A protein surface that mixes small hydrophobic side chains with charged ones poses a chemical problem for any binder. Burying the nonpolar groups is favourable, but it can also strip water from neighbouring charges, which then need polar partners in its place. The site studied here, a largely helical surface on an Hpt domain-containing protein from Tranquillimonas rosea, was of this kind, and the binder was an antibody Fv.

Target sequence: MNRASSQAQFDGQVSAIRDQFLAGLPDRILEMEALCVALRRAPDRGRIDQLGMHLHKIAGIAGSLGYARLGETARRADATVSQAPAEASAAALWHEIEAQVEQCLDDMEDALDALDRSA

Starting Fv sequences: VH: QVQLQQWGAGLLKPSETLSLTCGVYGESLSAAIWSWVRQPPGKRLEWIGEIFNQRITNYHPSLKSRVTISLDMSKNQFSLNLTSVTAADTAVYFCARTGIGPYSPFSPWGQGTLVTVSS VL: DIQMTQSPSFVSASVGDRVTITCRASQGIGDRLAWYQQKPGKAPKLVIYAASNLQSGVPSRFSGSGSGTEFTLTISSLQPEDFATYYCQHDYDRLSFGQGTKLEIK

Residues are numbered sequentially along each chain, without an antibody numbering scheme. The prefixes H: and L: mark the binder's heavy and light chains, and unprefixed residues belong to the target. All structures and effects on binding were computed, and none was measured. Each variant was built on the best design so far, the baseline, and compared with it.

In the starting model, H:Ile33, H:Phe52 and H:Ile100 rested against Val37, while H:Ile56 covered Ala34 and Ala38. H:Glu50 and L:Asp91 formed salt bridges with Arg41, H:Thr57 and H:Asn58 were hydrogen bonded to Arg47, and the light chain reached Ala91 and His95.

The CDR-H2 mutation H:p.Glu50Trp was predicted to weaken binding to the target. The glutamate had lain against Arg41 and paired with its charge, whereas the tryptophan variant could not be placed on the target with confidence. An indole can stack on a guanidinium group but cannot neutralise it, so the lost salt bridge was a likely cause. The baseline was unchanged.

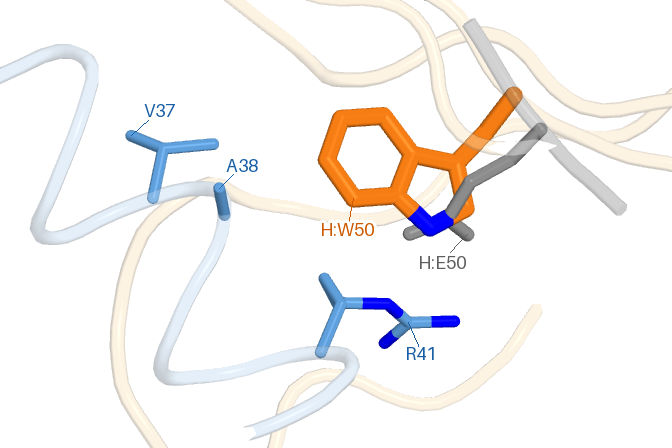
H:p.Glu50Trp beside Val37, Ala38 and Arg41, with the old side chain in gray, the new one in orange and target residues in blue. In every panel, a dashed line is a polar contact in that particular model; the text follows the consensus of the predictions, so the two can differ.

The combination of H:p.Glu50Trp, H:p.Phe106Asp, L:p.Tyr92Arg and L:p.Asp93Gln appeared detrimental to predicted binding. In CDR-L3, L:Tyr92 had contacted Ala91 and His95, and L:Asp93 had touched Ala91. No reliable binding mode emerged, so a new carboxylate at H:106, which had only brushed Arg41, evidently did not rescue a design lacking H:Glu50. The variant was discarded.

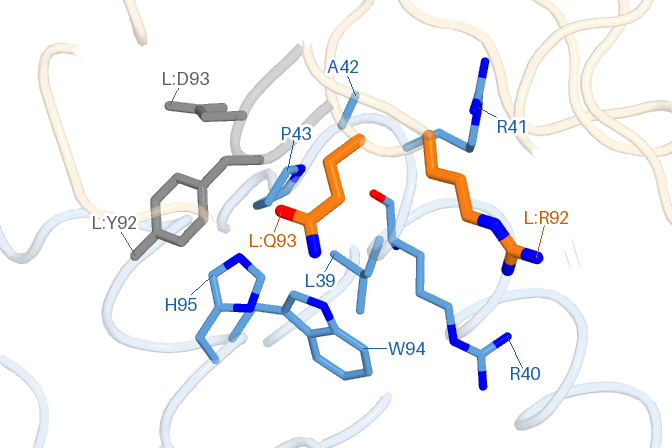
L:p.Tyr92Arg and L:p.Asp93Gln, overlaid on the baseline pose near Arg41, Pro43 and His95.

Relative to the baseline, H:p.Thr98Tyr, H:p.Ile100Met, L:p.Tyr92Asn and L:p.Arg94Trp made the predicted interaction weaker. They altered the residues lying against Arg41, Val37, His95 and Ala42, respectively, and left the placement of the Fv uncertain. The large aromatic groups may have crowded Arg41, but no mutation could be singled out, and none was kept.

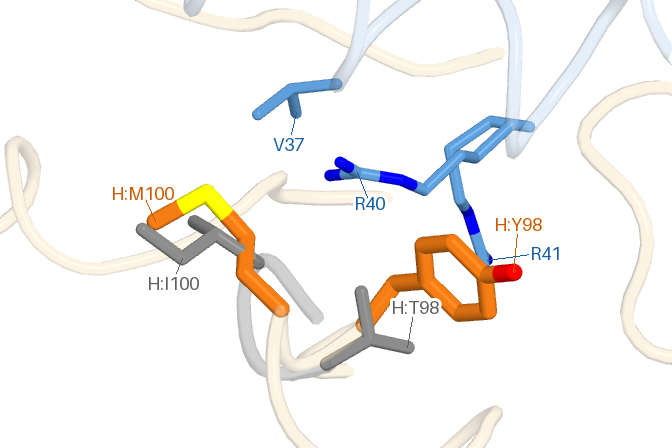
H:p.Ile100Met and H:p.Thr98Tyr, overlaid on the baseline pose beside Val37, Arg40 and Arg41.

Introducing H:p.Glu50Lys, H:p.Asn53Arg, H:p.Pro102Ile and L:p.Leu95Ala into the binder was expected to weaken binding. H:Pro102 had rested on Arg40, while H:Asn53 and L:Leu95 had only grazed Ala34 and Arg41. The model found no dependable arrangement for the variant. Charge reversal at H:50 would turn attraction to Arg41 into repulsion, a plausible though unisolated cause, and the starting design remained the baseline.

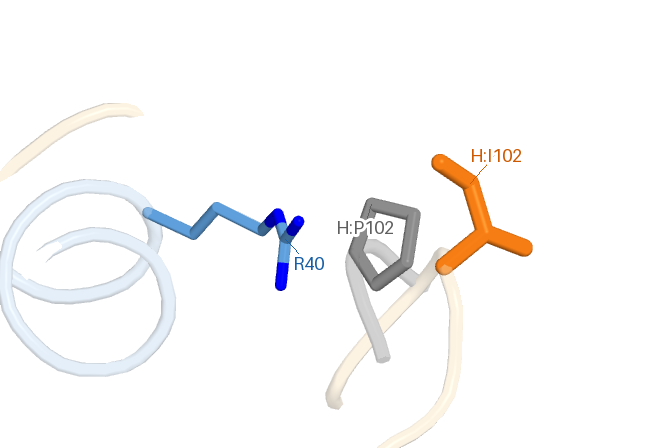
H:p.Pro102Ile, overlaid on the baseline pose next to Arg40.

The CDR-H2 mutation H:p.Asn58Phe appeared beneficial to binding in the prediction. The asparagine's hydrogen bond to Arg47 gave way to packing of the phenyl ring against Ala38, Arg41 and Ala42. H:Thr57 also released Arg47, H:Pro102 moved from Arg40 to Glu102, and L:Arg32 gained a salt bridge with Glu98. Covering small nonpolar residues and the flank of an arginine was probably worth more than hydrogen bonds for which water competes. This variant became the baseline.

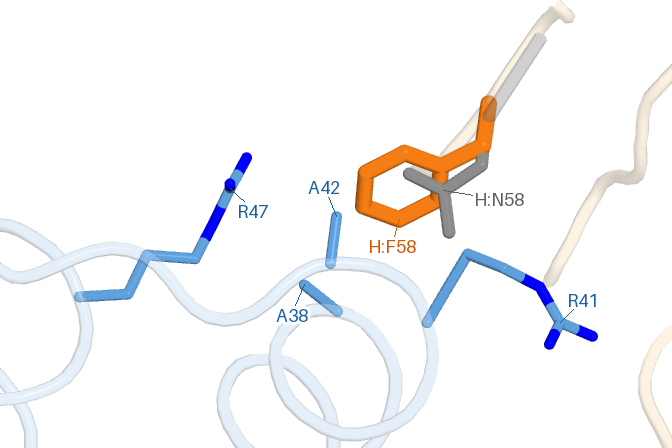
H:p.Asn58Phe with Ala38, Arg41, Ala42 and Arg47, the previous binder superposed on the new pose.

Against that baseline, H:p.Ala31Ile, H:p.Pro102Lys, H:p.Ser104Thr and L:p.Arg94Leu made the modelled interaction stronger. H:Ala31 and, by this stage, H:Ser104 had lacked any steady contact. H:Ile31 now reached Leu30, and H:Thr104 packed against Val37 and Arg41 while hydrogen bonding to the latter, a dual role suited to threonine's methyl and hydroxyl groups. H:Lys102 exchanged the proline's contact with Glu102 for a backbone hydrogen bond with Arg40. L:Leu94 lay against Arg41, removing a like charge from its vicinity, although the former backbone bond and Ala42 contact were lost.

The Fv also shifted, carrying H:Phe52 from Val37 to Leu30 and Ala34. The gain could not be apportioned among the mutations, and all were carried forward.

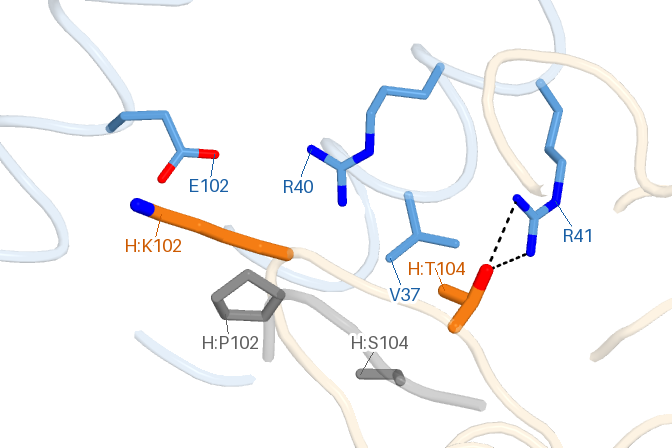
H:p.Pro102Lys and H:p.Ser104Thr with Val37, Arg40, Arg41 and Glu102, the previous binder superposed on the new pose.

The loop mutations H:p.Phe52Lys, H:p.Gly101Ile, L:p.Tyr92Arg and L:p.Leu95Ile were together predicted to weaken binding greatly. H:Phe52 had covered Leu30 and Ala34, H:Gly101 had made a backbone hydrogen bond with Arg40, and L:Leu95 had flanked Arg41. No convincing complex was obtained. Lysine is a poor cover for a nonpolar patch, and a branched residue may not adopt the backbone shape that glycine allows, so either could have contributed. The set was rejected.

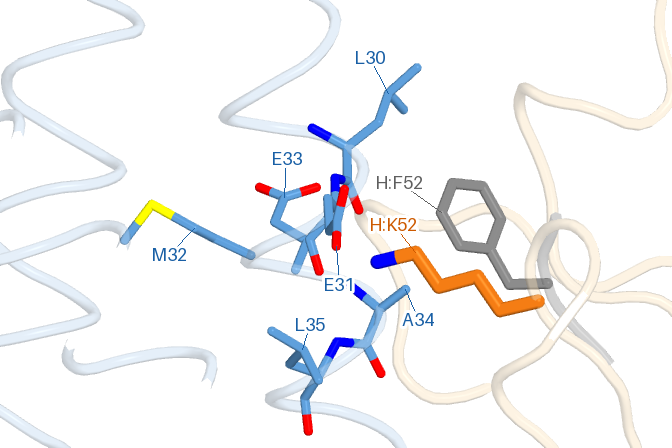
H:p.Phe52Lys, overlaid on the baseline pose along the target segment from Leu30 to Leu35.

The set H:p.Glu50Tyr, H:p.Lys102Leu, L:p.Asp93Gln and L:p.Leu94Tyr appeared highly detrimental to predicted binding. The salt bridge and leucine packing at Arg41 disappeared, as did the bond from H:Lys102 to Arg40, and the Fv settled in a different position. There H:Leu102 met Arg28, L:Gln93 met Gln50, L:Tyr94 hydrogen bonded to Asp49, and H:Tyr50 only skimmed the surface. These contacts apparently could not replace the hold on Arg41, and the baseline stood.

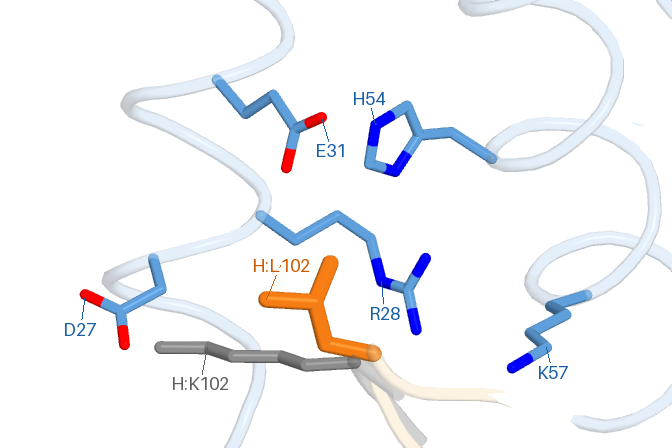
H:p.Lys102Leu near Asp27, Arg28 and Glu31, the previous binder superposed on the new pose.

Compared with the baseline, H:p.Ile33Val, H:p.Thr104Ile, L:p.Tyr92Phe and L:p.Leu95Phe made the predicted interaction much weaker. Though conservative in appearance, they shortened a side chain resting on Val37, removed the hydroxyl from H:104 and enlarged a residue lying against Arg41. The binding mode became indeterminate, perhaps partly because an isoleucine side chain cannot hydrogen bond to the arginine. None was retained.

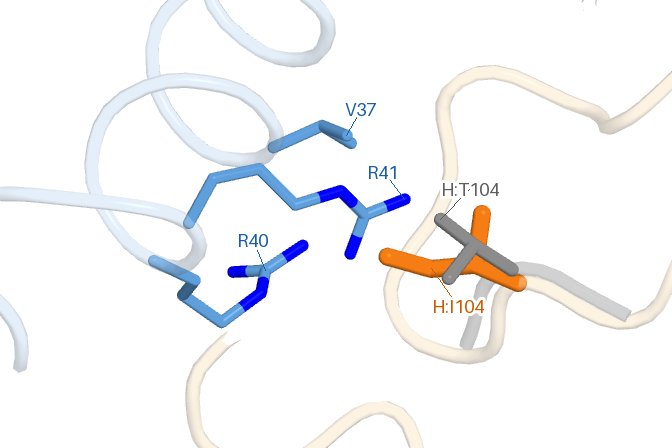
H:p.Thr104Ile, overlaid on the baseline pose beside Val37, Arg40 and Arg41.

The binder mutations H:p.Ile56Thr, H:p.Phe58Tyr, H:p.Lys102Phe and L:p.Leu94Glu were computed to weaken binding substantially. The original residues had covered Ala34, Leu35, Arg41 and Ala42 and bonded to Arg40. In the variant the Fv relocated, with H:Tyr58 on Met53, H:Phe102 against Gly24, Asp27, Arg28 and Glu31, and H:Thr56 scarcely in contact. L:Glu94 found no stable partner, despite the target's arginines. Making several nonpolar contacts more polar may have undone the original fit, and the variant was set aside.

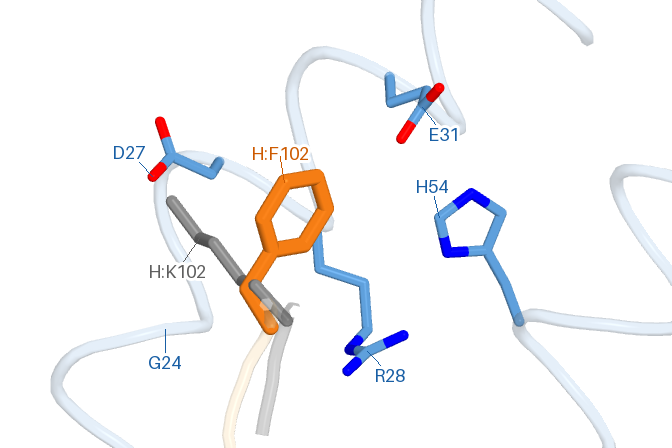
H:p.Lys102Phe near Gly24, Asp27, Arg28 and Glu31, the previous binder superposed on the new pose.

Together, H:p.Ala32Ser, H:p.Asn53Leu, H:p.Thr98Ser and L:p.Asp93Ser appeared beneficial to modelled binding. H:32 and H:98 had no persistent target contact before or after, and L:Ser93, like the aspartate, merely brushed Arg40 and Arg41. H:Leu53 packed on Ala34, which the asparagine had not steadily reached. H:Phe52 moved from Leu30 onto Val37 and Ala38, and H:Glu50 regained its packing against Arg41, while H:Ile56 left Ala34 and H:Trp47 left Arg41. Better hydrophobic coverage of the helix was a reasonable explanation, although the leucine was not tested alone. The whole set entered the baseline.

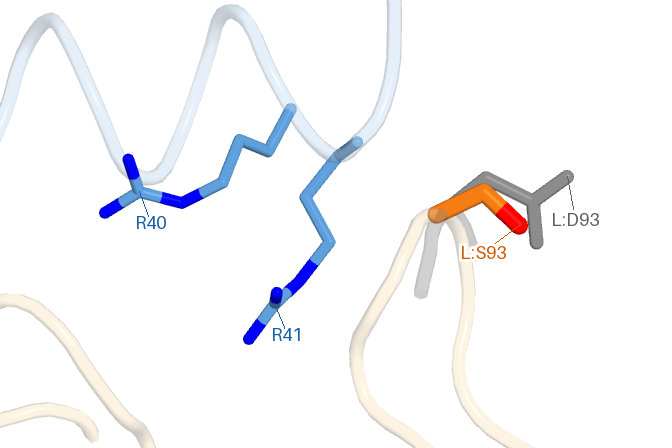
L:p.Asp93Ser beside Arg40 and Arg41.

Relative to this baseline, L:p.Leu94Trp made the predicted interaction far weaker. Whereas leucine had fitted against Arg41, tryptophan hardly touched it, and H:Thr104 lost both its Val37 contact and its hydrogen bond to Arg41. A new backbone bond between L:Ser93 and Arg41 did not compensate. The indole was probably too bulky to preserve the arrangement around the arginine, and leucine was kept.

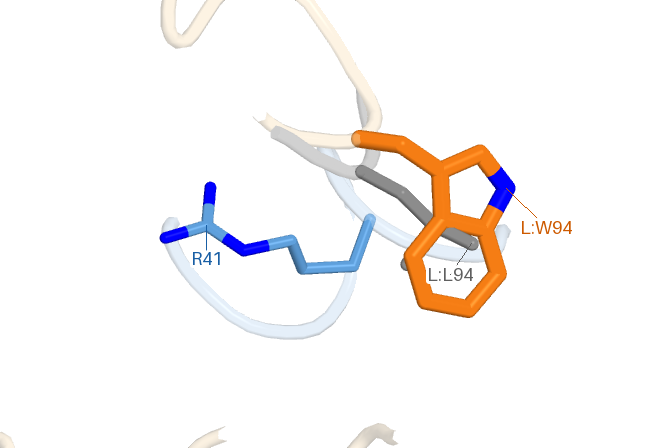
L:p.Leu94Trp next to Arg41.

The CDR-L3 mutation L:p.Ser93Glu was predicted to weaken binding markedly. The serine's glancing contacts became backbone hydrogen bonds with Arg40 and Arg41, but the carboxylate formed no salt bridge. Across the interface, H:Phe52 lost Ala38, H:Ile100 lost Leu30 and H:Leu53 slid from Ala34 to Leu30, while H:Ile56 and H:Phe58 gained Ala38 and Ala42. These exchanges did not clearly explain so large a decline. Serine stayed in the baseline.

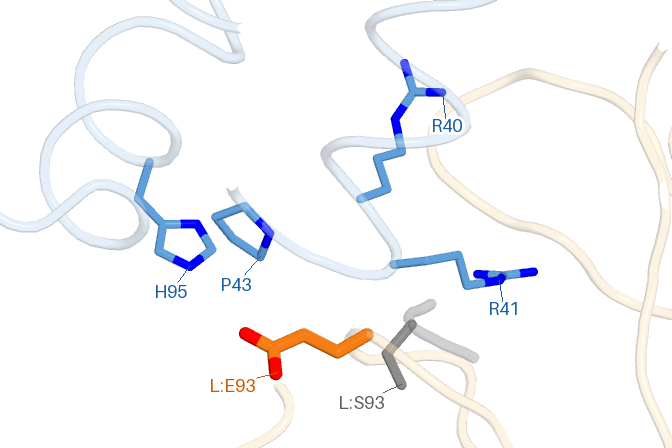
L:p.Ser93Glu with Arg40, Arg41, Pro43 and His95.

The combination of H:p.Gly101Leu, L:p.Asp91Asn, L:p.Ser93Gly and L:p.Leu95Tyr appeared strongly detrimental to computed binding. The light chain gained hydrogen bonds, from L:Gly93 to Arg40, L:Tyr95 to Arg41 and L:Tyr92 to Glu98, while L:91 remained marginal. However, H:Leu101 only grazed Ile29 and Glu33, both H:101 and H:102 lost their backbone bonds with Arg40, and packing by H:Thr104 on Val37 and H:Glu50 on Arg41 lapsed. Disruption of the CDR-H3 contacts probably outweighed the gains, and the variant was not adopted.

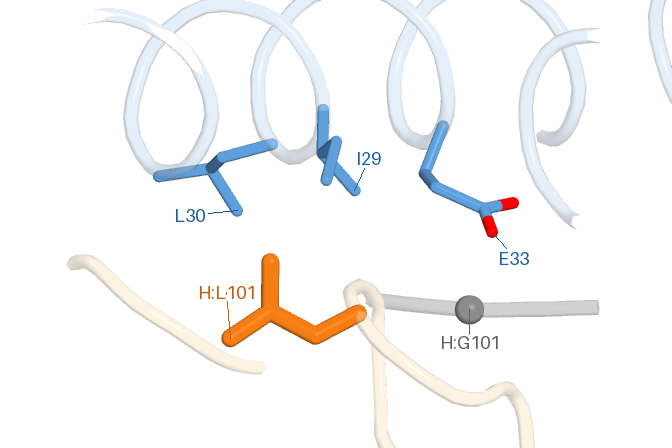
H:p.Gly101Leu near Ile29, Leu30 and Glu33.

Measured against the baseline model, H:p.Leu53Val, L:p.Tyr92Lys, L:p.Leu94Ile and L:p.Leu95Met made the predicted interaction weaker. L:Met95 preserved the packing on Arg41, and L:92 stayed at the fringe of Arg40, but H:Val53 and L:Ile94 nearly lost touch with Ala34 and Arg41, respectively. Both branch closer to the backbone than leucine, suggesting that shape and reach mattered as well as hydrophobicity. The baseline was retained.

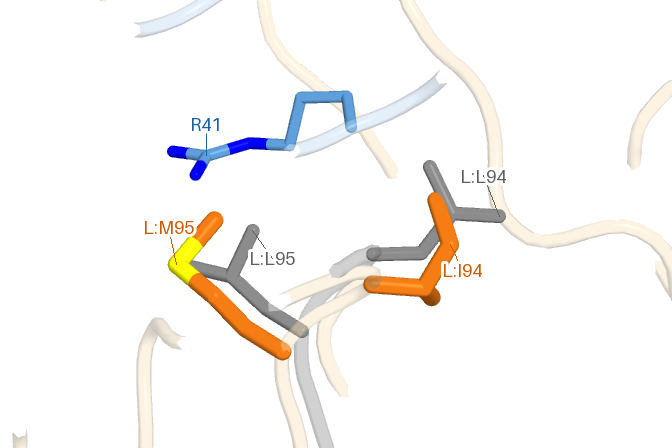
L:p.Leu95Met and L:p.Leu94Ile beside Arg41.

The best design overall thus carried H:p.Ala31Ile, H:p.Ala32Ser, H:p.Asn53Leu, H:p.Asn58Phe, H:p.Thr98Ser, H:p.Pro102Lys, H:p.Ser104Thr, L:p.Asp93Ser and L:p.Arg94Leu. It was predicted to bind far better than the starting Fv, and its interface was modelled with confidence, although L:Arg32 lay close to the like charge of Arg40.

Final Fv sequences: VH: QVQLQQWGAGLLKPSETLSLTCGVYGESLSISIWSWVRQPPGKRLEWIGEIFLQRITFYHPSLKSRVTISLDMSKNQFSLNLTSVTAADTAVYFCARSGIGKYTPFSPWGQGTLVTVSS VL: DIQMTQSPSFVSASVGDRVTITCRASQGIGDRLAWYQQKPGKAPKLVIYAASNLQSGVPSRFSGSGSGTEFTLTISSLQPEDFATYYCQHDYSLLSFGQGTKLEIK

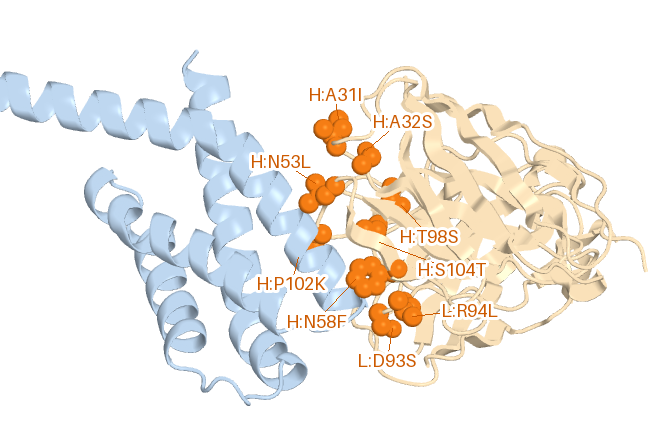
The final complex, with the target in pale blue, the binder in pale orange and side chains that differ from the start as orange spheres.

Taken together, the predictions favoured a binder that enclosed Arg41, with a carboxylate at H:50, a small hydrogen-bonding side chain at H:104, phenylalanine at H:58 and leucines at L:94 and L:95. They favoured hydrophobic cover for the helix face of Leu30, Ala34, Val37 and Ala38, supplied by H:Ile33, H:Phe52, H:Leu53 and H:Ile100, and backbone hydrogen bonds with Arg40 at H:Gly101 and H:Lys102. The evidence was most direct at H:50, H:58, L:93 and L:94, where mutations were tested singly. The changes to avoid were loss of the acid at H:50, tryptophan at L:94, glutamate at L:93 and, less certainly, bulk at H:101 or polar replacements over the helix. Additional hydrogen bonds from CDR-L3 brought no predicted benefit when the packing around them was disturbed.